The target is a bacterial DUF4174 domain-containing protein: MKYLILIILFSNAMWSQNLESHQWKDRILVVNADEKNRERAESQYLLLNKEQQKLIDRKIVLYKCIADTCMFYDWKNTPKMFKTDTTKQGFSIVLIGLDGGEKYKSNTVEKPDVFLNLIDTMPMRRQELRNRK

The starting design is a 92-residue minibinder: EKIIEKLKPYAEIVAKKEGDKYVVDLKLKAEKKYYKRIDKIMDFLFDLREKNPEVKPGGLEDHALGPFAKKKEVETKFSGISEKDVKKLLSL

A model of the two together, with the target as the first chain:
């Protein structure tokens, strides 16, 4: 009984802490889908997974949340699974910038270039590219 | 209080004195032809923020330009800027 309660509480706390830890470090793609839209979420993941180096180069990490289960991908380490107590109807993908603000939202599966090209116009991204040398 | 305003073809810059420092509001035209000009302004502010802990963002700093901008003008804000640095900013 005690261990079941602790497991549930830790899962929710990890979700909140993970999102806040990204500010000024990573850009975030968040895929949310209900069970009916699982196939769309997996298709979106597969498209993104093919472009790992481009995502890493732009500091993009992914949270893929389907029903009550999220998967975290930084494209470098083993993906991490955690539970959430929220459910969301439909399908969405959201891009969150380095500052923590929402930059783009779609209710359909998107080609990765949508996010890559958008990010490449950002002054912080443009400064990042200039400072590499 | 003291207000300094500068209008450029690609930017409107308004600096308002609050105490010993300034709050600077920027409206930047999100057009591709202005990217290099906007970069010059934003590089100065990003570098200033990195070097001076008292300089704080008051708005969004990681924003899209061109066809991905939500508005024709992108708004951003920085506080804690010295008068010396405001003058440098206005000269860019």
């Amino acid at each position: 009984m005690k261990y079941l309660i602790l497991i549930i509480l830790f899962s929710n706390a990890m979700w909140s802490q993970n999102l806040e830890s990204h500010q000024w470090k990573d850009r975030i793609l968040v895929v949310n889908a209900d069970e009916k839209n699982r196939e769309r979420a997996e298709s979106q993941y597969l498209l993104l997974n093919k472009e790992q180096q481009k995502l890493i180069d732009r500091k993009i990490v992914l949270y893929k949340c389907i029903a009550d289960t999220c998967m975290f991908y930084d494209w470098k380490n083993t993906p991490k699974m955690f539970k959430t107590d929220t459910t969301k109807q439909g399908f969405s993908i959201v891009l969150i910038g380095l500052d923590g603000g929402e930059k783009y939202k779609s209710n359909t599966v998107e080609k990765p270039d949508v996010f890559l090209n958008l990010i490449d116009t950002m002054p912080m991204r443009r400064q990042e590219l200039r400072n590499r040398k | 209080e003291k207000i300094i305003e500068k209008l450029k073809p690609y930017a409107e810059i308004v600096a308002k004195k609050e105490g010993d420092k300034y709050v600077v509001d920027l409206k930047l035209k999100a057009e591709k032809k202005y990217y290099k000009r906007i970069d010059k302004i934003m590089d100065f502010l990003f570098d200033l923020r990195e070097k001076n802990p008292e300089v704080k963002p008051g708005g969004l700093e990681d924003h899209a330009l061109g066809p991905f901008a939500k508005k024709k003008e992108v708004e951003t804000k920085f506080s804690g800027i010295s008068e010396k640095d405001v003058k440098k900013l206005l000269s860019l």

The site has two parts. The binder's first helix lies against a helical stretch of the target bearing Pro123, Met124, Arg126, Gln127 and Arg130. A binder loop, around positions 60 to 68, reaches target Trp24, Arg27, Gly97 to Asp99, Lys103, Leu118 and Thr121.

All structures and outcomes here are computed predictions, not experimental measurements. Each candidate is made from and compared with the template, the best design so far.

Q: Give a verdict on A64P: is predicted binding tighter, looser or the same?

A: Looser. Binder Ala64 rests against target Leu118, and with proline there the complex cannot be modelled confidently. Proline's restricted backbone may not suit the loop in this template.

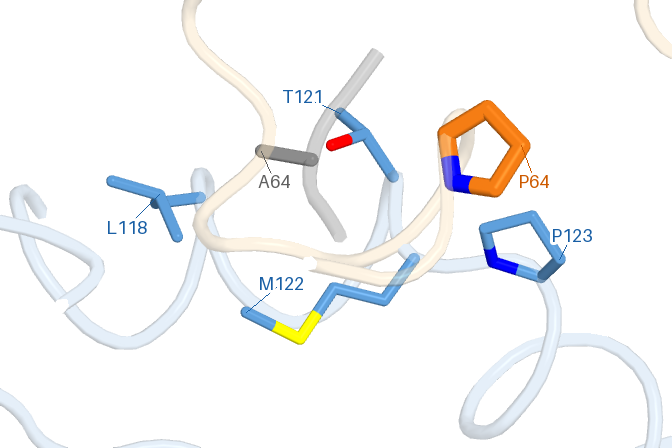
A64P laid onto the template's pose, with the old side chain gray, the new one orange, and target Leu118, Thr121, Met122 and Pro123 blue. Dashes in these pictures mark polar contacts in a single prediction; the text follows the consensus of the predictions, so the two can differ.

Q: Is L60S predicted to be deleterious to binding?

A: Yes, deleterious. Binder Leu60 only grazes target Asp99, Gly101 and Lys103, yet serine leaves the binder without a reliable placement. Such light contacts do not explain the loss.

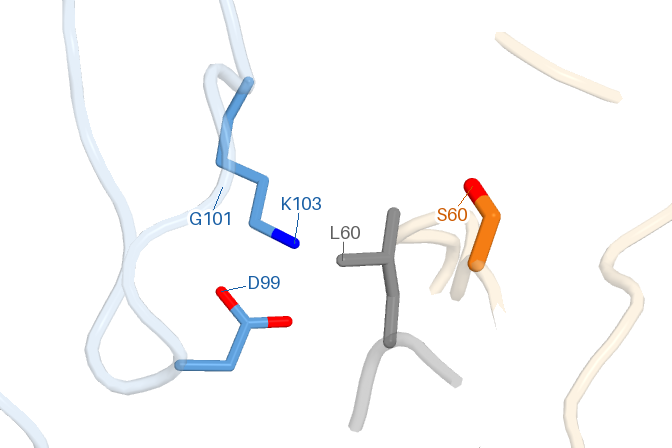
L60S laid onto the template's pose, near target Asp99, Gly101 and Lys103.

Q: Say D39H goes into the binder. Gain, loss or no real change in predicted binding?

A: Loss. Binder Asp39 forms salt bridges with target Arg126 and Arg130. Histidine gives no dependable pose, probably because it lacks the negative charge that suits these arginines.

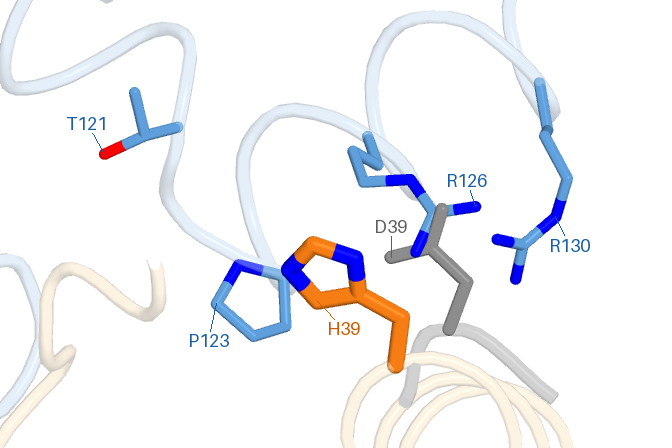
D39H with target Thr121, Pro123, Arg126 and Arg130.

Q: What is the verdict on H63F: tighter, looser or the same modelled binding?

A: Much tighter, and this candidate becomes the template. Like the histidine, Phe63 sits against target Pro123, while binder Asp62 gains contact with target Met122. A more hydrophobic ring plausibly suits this nonpolar patch better.

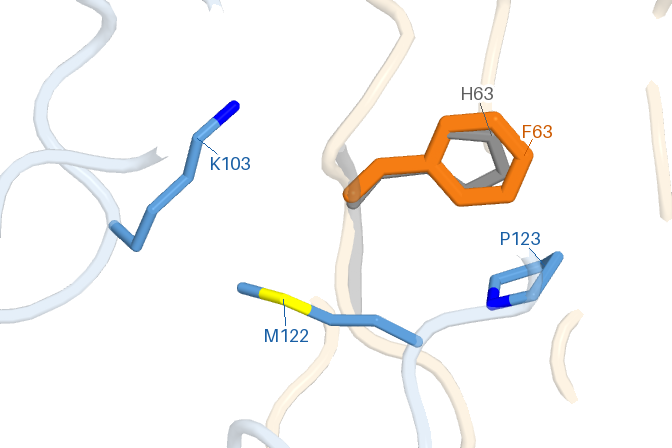
H63F with target Lys103, Met122 and Pro123.

Q: Is I38K+D39L expected to harm binding?

A: Yes, severely. Binder Ile38 brushes target Pro123 and binder Asp39 pairs with two target arginines, but the candidate has no trustworthy pose. Removing an acid and adding a base near those arginines is probably unfavorable.

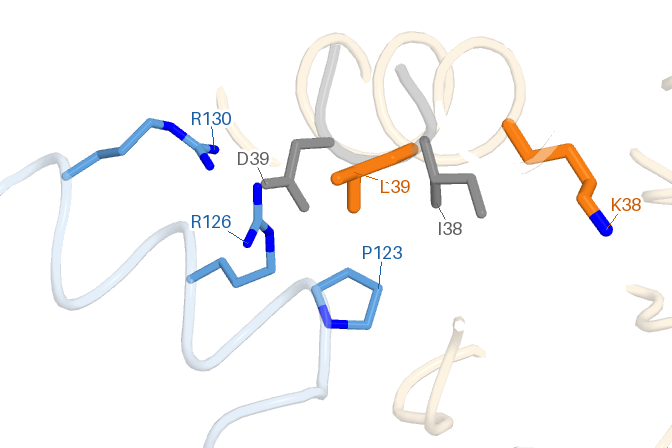
I38K+D39L with target Pro123, Arg126 and Arg130.

Q: Suppose the binder carries Y35Q+D62N. Is a gain, a loss or no real change in binding predicted?

A: A large loss. Gln35 keeps the tyrosine's contact with target Arg126. Asn62, however, gives up the aspartate's salt bridge to target Arg27 and its hydrogen bonds, merely skimming target Glu102 and Lys103. That points to position 62, though neither change is tested alone.

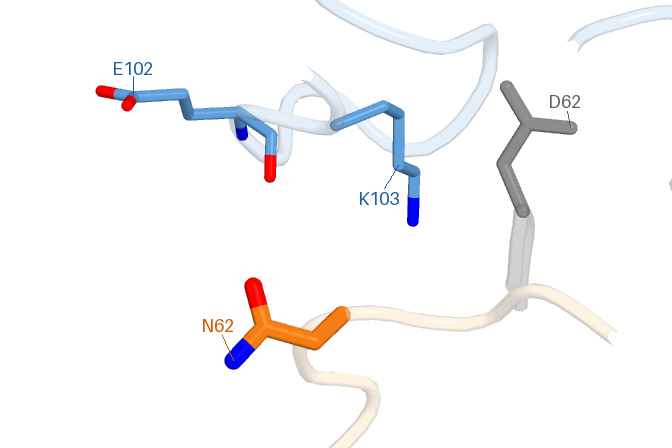
D62N, with the template laid onto the new pose, near target Glu102 and Lys103.

Q: Give a verdict on D39S+G59R: tighter, looser or the same computed binding?

A: Far looser, with no reliable pose. Serine cannot replace the salt bridges of binder Asp39. Binder Gly59 has no consistent target contact, but arginine might restrict the loop, so either change could contribute.

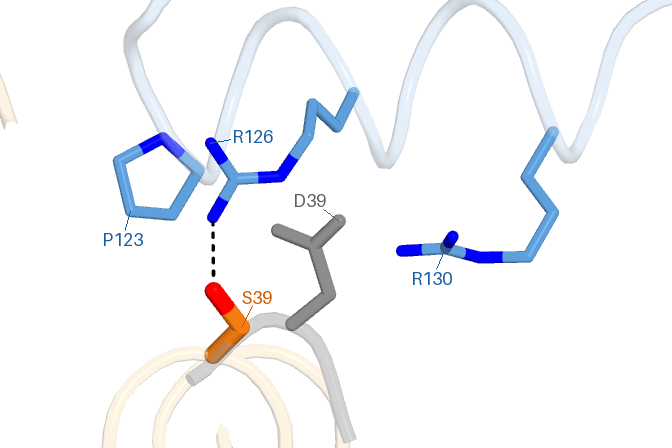
D39S with target Pro123, Arg126 and Arg130.

Q: Is D39E+F68K deleterious to predicted binding?

A: Yes, strongly. Glu39 pairs with target Arg126 but not Arg130, suggesting that length matters as well as charge. Binder Phe68 covers target Asn117, Leu118 and Thr121, whereas lysine hardly reaches Leu118. Both parts of the interface lose contacts.

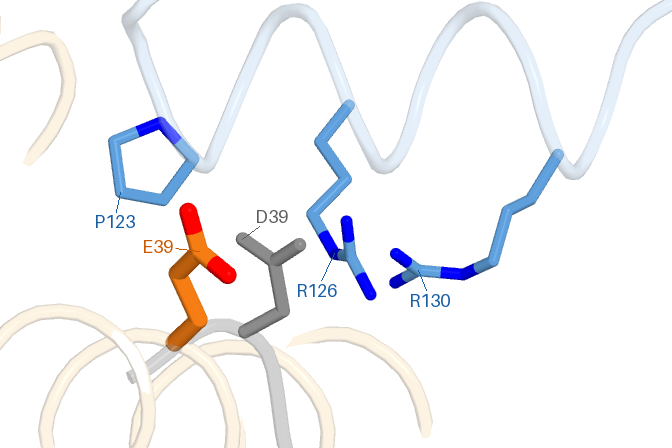
D39E with target Pro123, Arg126 and Arg130.

Q: Say E61T is introduced. Gain, loss or no real change in modelled binding?

A: A large loss. Thr61 retains the glutamate's contact with target Trp24 and backbone hydrogen bond to target Asp99, so local contacts offer no explanation. Farther away, binder Tyr35 loses target Arg126 and binder Asp39 loses target Arg130, suggesting that the helix sits differently.

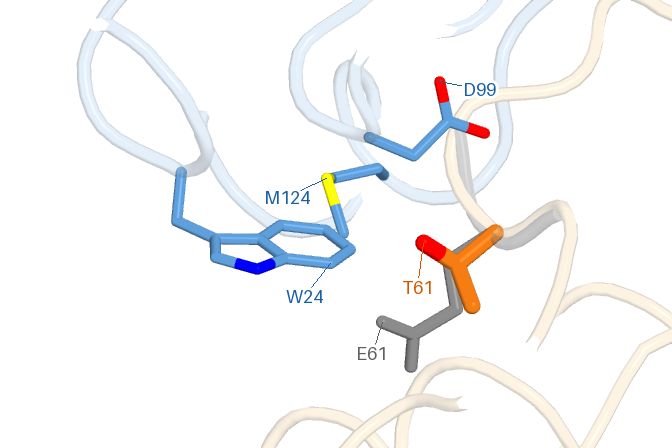
E61T with target Trp24, Asp99 and Met124.

Q: Judge M42D+D62H: is binding expected to be tighter, looser or the same?

A: Much looser, and the binder's placement becomes uncertain. Binder Met42 lies against target Pro123, where a charge is probably unwelcome. Histidine also removes the acid that pairs with target Arg27. The two effects cannot be separated.

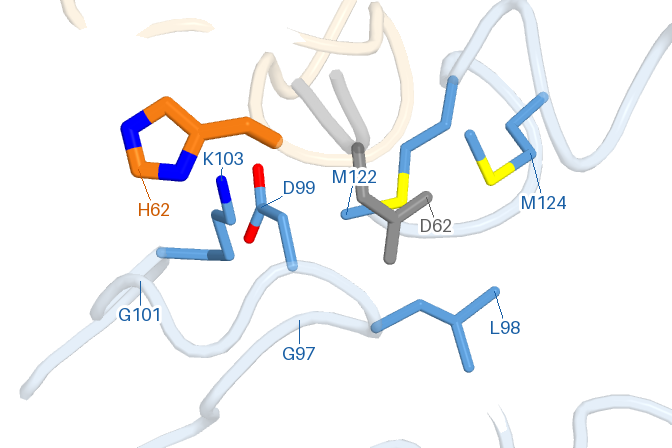
D62H laid onto the template's pose, with target residues including Gly97, Leu98, Asp99, Lys103 and Met124.

Q: Is D39L alone predicted to be deleterious to binding?

A: Yes, highly. Leucine cannot form the aspartate's salt bridges to target Arg126 and Arg130, and no convincing pose emerges. This change is therefore damaging even without I38K.

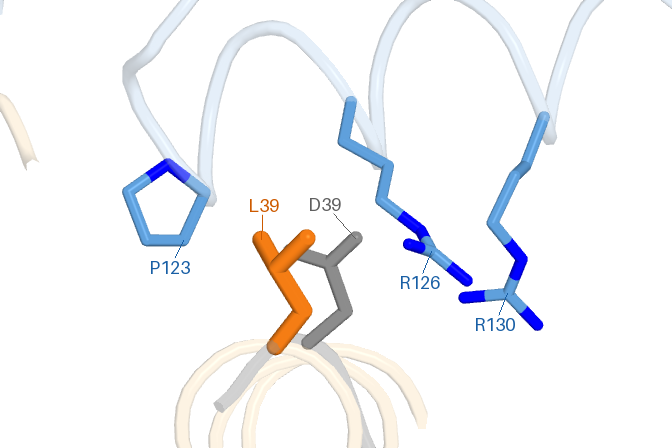
D39L with target Pro123, Arg126 and Arg130.

Q: Suppose E61V goes into the binder. Gain, loss or no real change in computed binding?

A: A large loss. Val61 keeps the glutamate's contacts and adds target Met124, but binder Asp62 now lies close to the like charge of target Asp99. As with E61T, binder Tyr35 and Asp39 each lose a target arginine. These costs may outweigh the added contact.

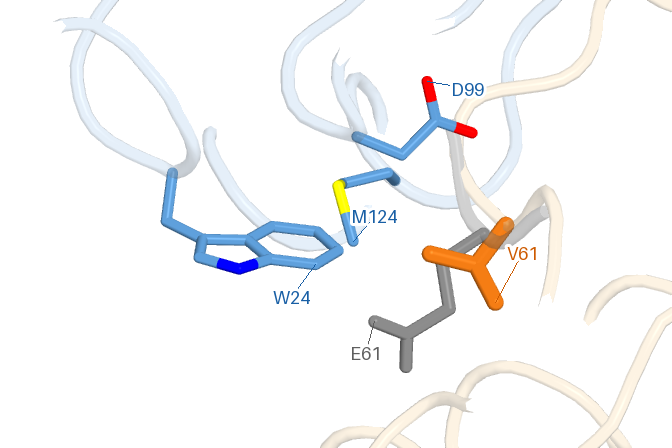
E61V with target Trp24, Asp99 and Met124.

Q: Give a verdict on F63E: tighter, looser or the same predicted binding?

A: Far looser. Binder Phe63 leans on target Pro123, while glutamate finds no lasting partner. The pose shifts, and binder Asp62 loses its salt bridge to target Arg27. A charge appears ill suited to this nonpolar spot.

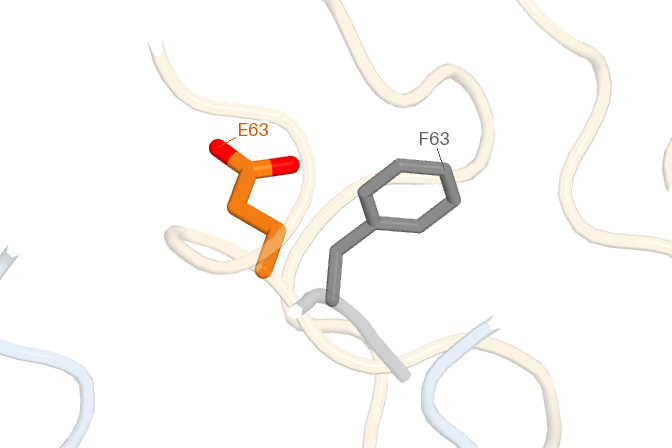
F63E, with the template laid onto the new pose and no target residue close enough to draw.

Q: Is F46L+F68K expected to harm binding?

A: Yes, greatly. Binder Phe46 spans target Pro123, Met124 and Gln127, and binder Phe68 covers the patch around target Leu118. Without these rings the complex is not modelled confidently, perhaps because too much packing is lost.

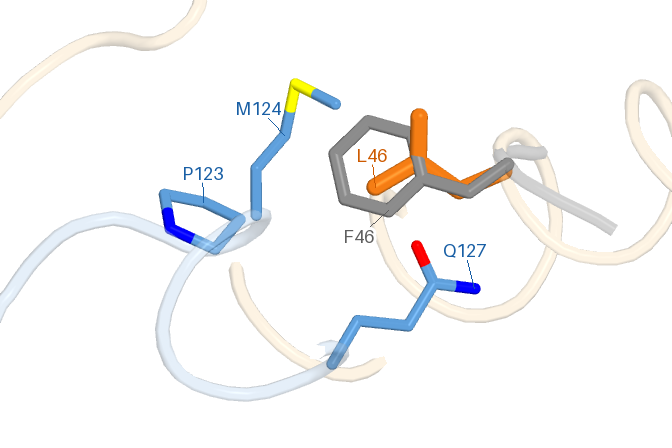
F46L with target Pro123, Met124 and Gln127.

Q: Say A64P is made in the current template. Gain, loss or no real change in predicted binding?

A: Gain, and the change joins H63F in the template. Pro64 keeps the alanine's contact with target Leu118. Binder Asp43 adds a hydrogen bond to target Gln127, and binder Asp62 trades its links to target Arg27, Gly97 and Leu98 for a hydrogen bond to the backbone of target Met124. The same change fares worse beside binder His63, so proline may stiffen a useful loop shape only alongside Phe63.

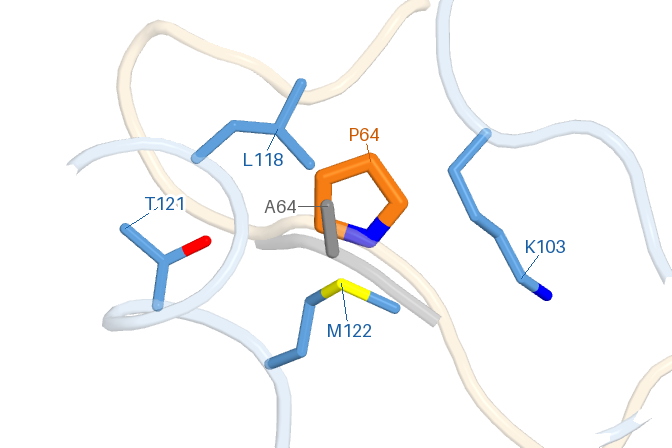
A64P with target Lys103, Leu118, Thr121 and Met122.

Q: What is the verdict on D43N+L65Y: tighter, looser or the same modelled binding?

A: Much looser, with no dependable pose. Asparagine removes the charge that pairs binder Asp43 with target Arg130. Binder Leu65 touches target Pro123 and makes a backbone hydrogen bond to target Thr121, an arrangement that tyrosine may crowd. Either change could be responsible.

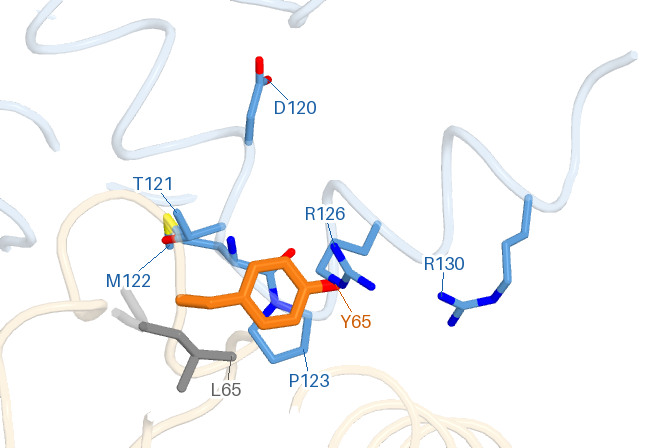
L65Y laid onto the template's pose, with target residues including Thr121, Pro123 and Arg126.

Q: Is D39Q+D62M deleterious to computed binding?

A: Yes, severely. Binder Asp39 bridges target Arg126 and Arg130, while binder Asp62 hydrogen-bonds to the backbone of target Met124. The candidate cannot be placed reliably, plausibly because neutral side chains weaken both anchors.

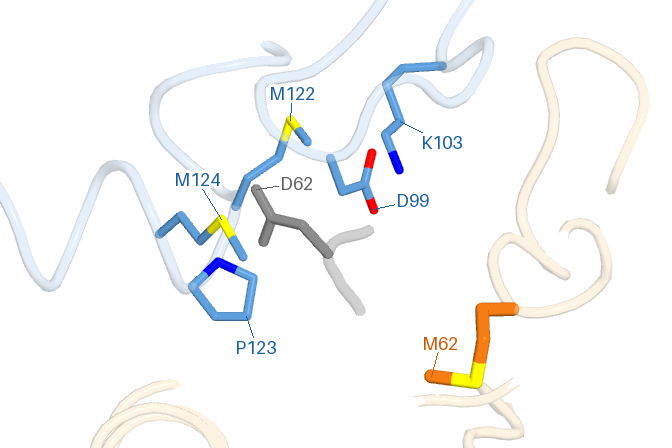
D62M laid onto the template's pose, with target Asp99, Lys103, Met122, Pro123 and Met124.

Q: Suppose the binder carries L60P+E61T. Gain, loss or no real change in predicted binding?

A: Gain, and both changes enter the template. Binder Leu60 contacts target Gly101, whereas proline lightly touches target Asp99 and Lys103. Thr61 keeps the backbone hydrogen bond to Asp99 but leaves target Trp24 and Met124. Binder Asp62 recovers target Arg27, Gly97 and Leu98, while the hydrogen bonds gained with A64P disappear. Since E61T alone does poorly in an earlier template, the prolines may shape the loop to accommodate it.

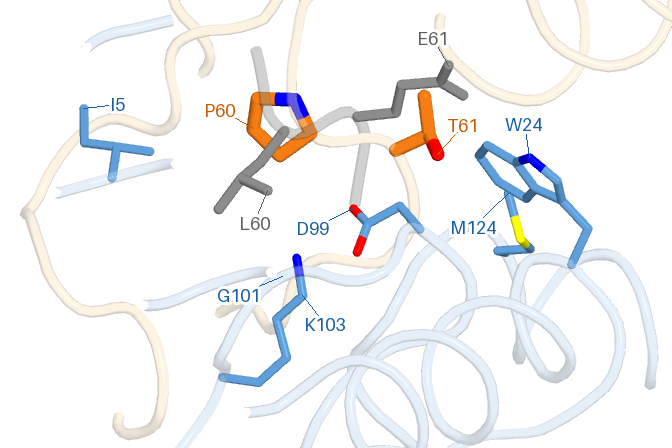
L60P+E61T with target residues including Trp24, Asp99, Gly101, Lys103 and Met124.

The best design overall carries L60P+E61T+H63F+A64P and is predicted to bind far better than the start, with a confidently modelled interface: EKIIEKLKPYAEIVAKKEGDKYVVDLKLKAEKKYYKRIDKIMDFLFDLREKNPEVKPGGPTDFPLGPFAKKKEVETKFSGISEKDVKKLLSL

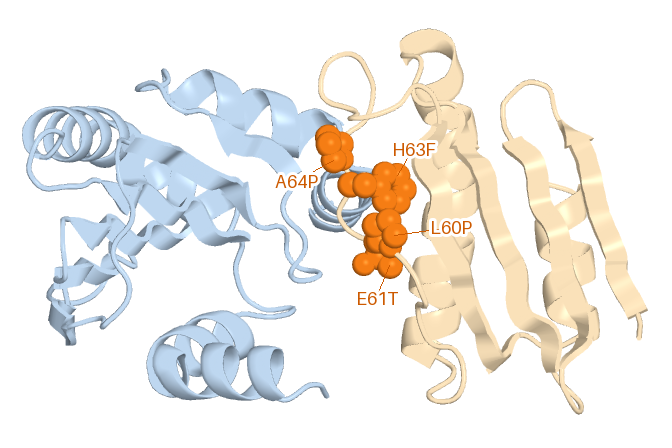
The whole final complex, with the target pale blue, the binder pale orange and side chains that differ from the start as orange spheres.

On the binder's helix, the predictions favor acids facing target Arg126 and Arg130: Asp39 most clearly, supported by Asp43. Nonpolar binder Met42, Phe46, Phe63 and Leu65 surround target Pro123, and at position 63 phenylalanine outperforms both histidine and glutamate. Binder Phe68 supplies another ring over target Leu118.

In the binder's loop, they favor Asp62 reaching target Arg27 and the backbone around target Leu98, with Pro64 accompanying Phe63 and Pro60 paired with Thr61. They disfavor replacing either Asp39 or Asp62, putting charges in place of the nonpolar contacts, and altering position 61 alone in the loop without these prolines. Each loop change needs judging together with its neighbors.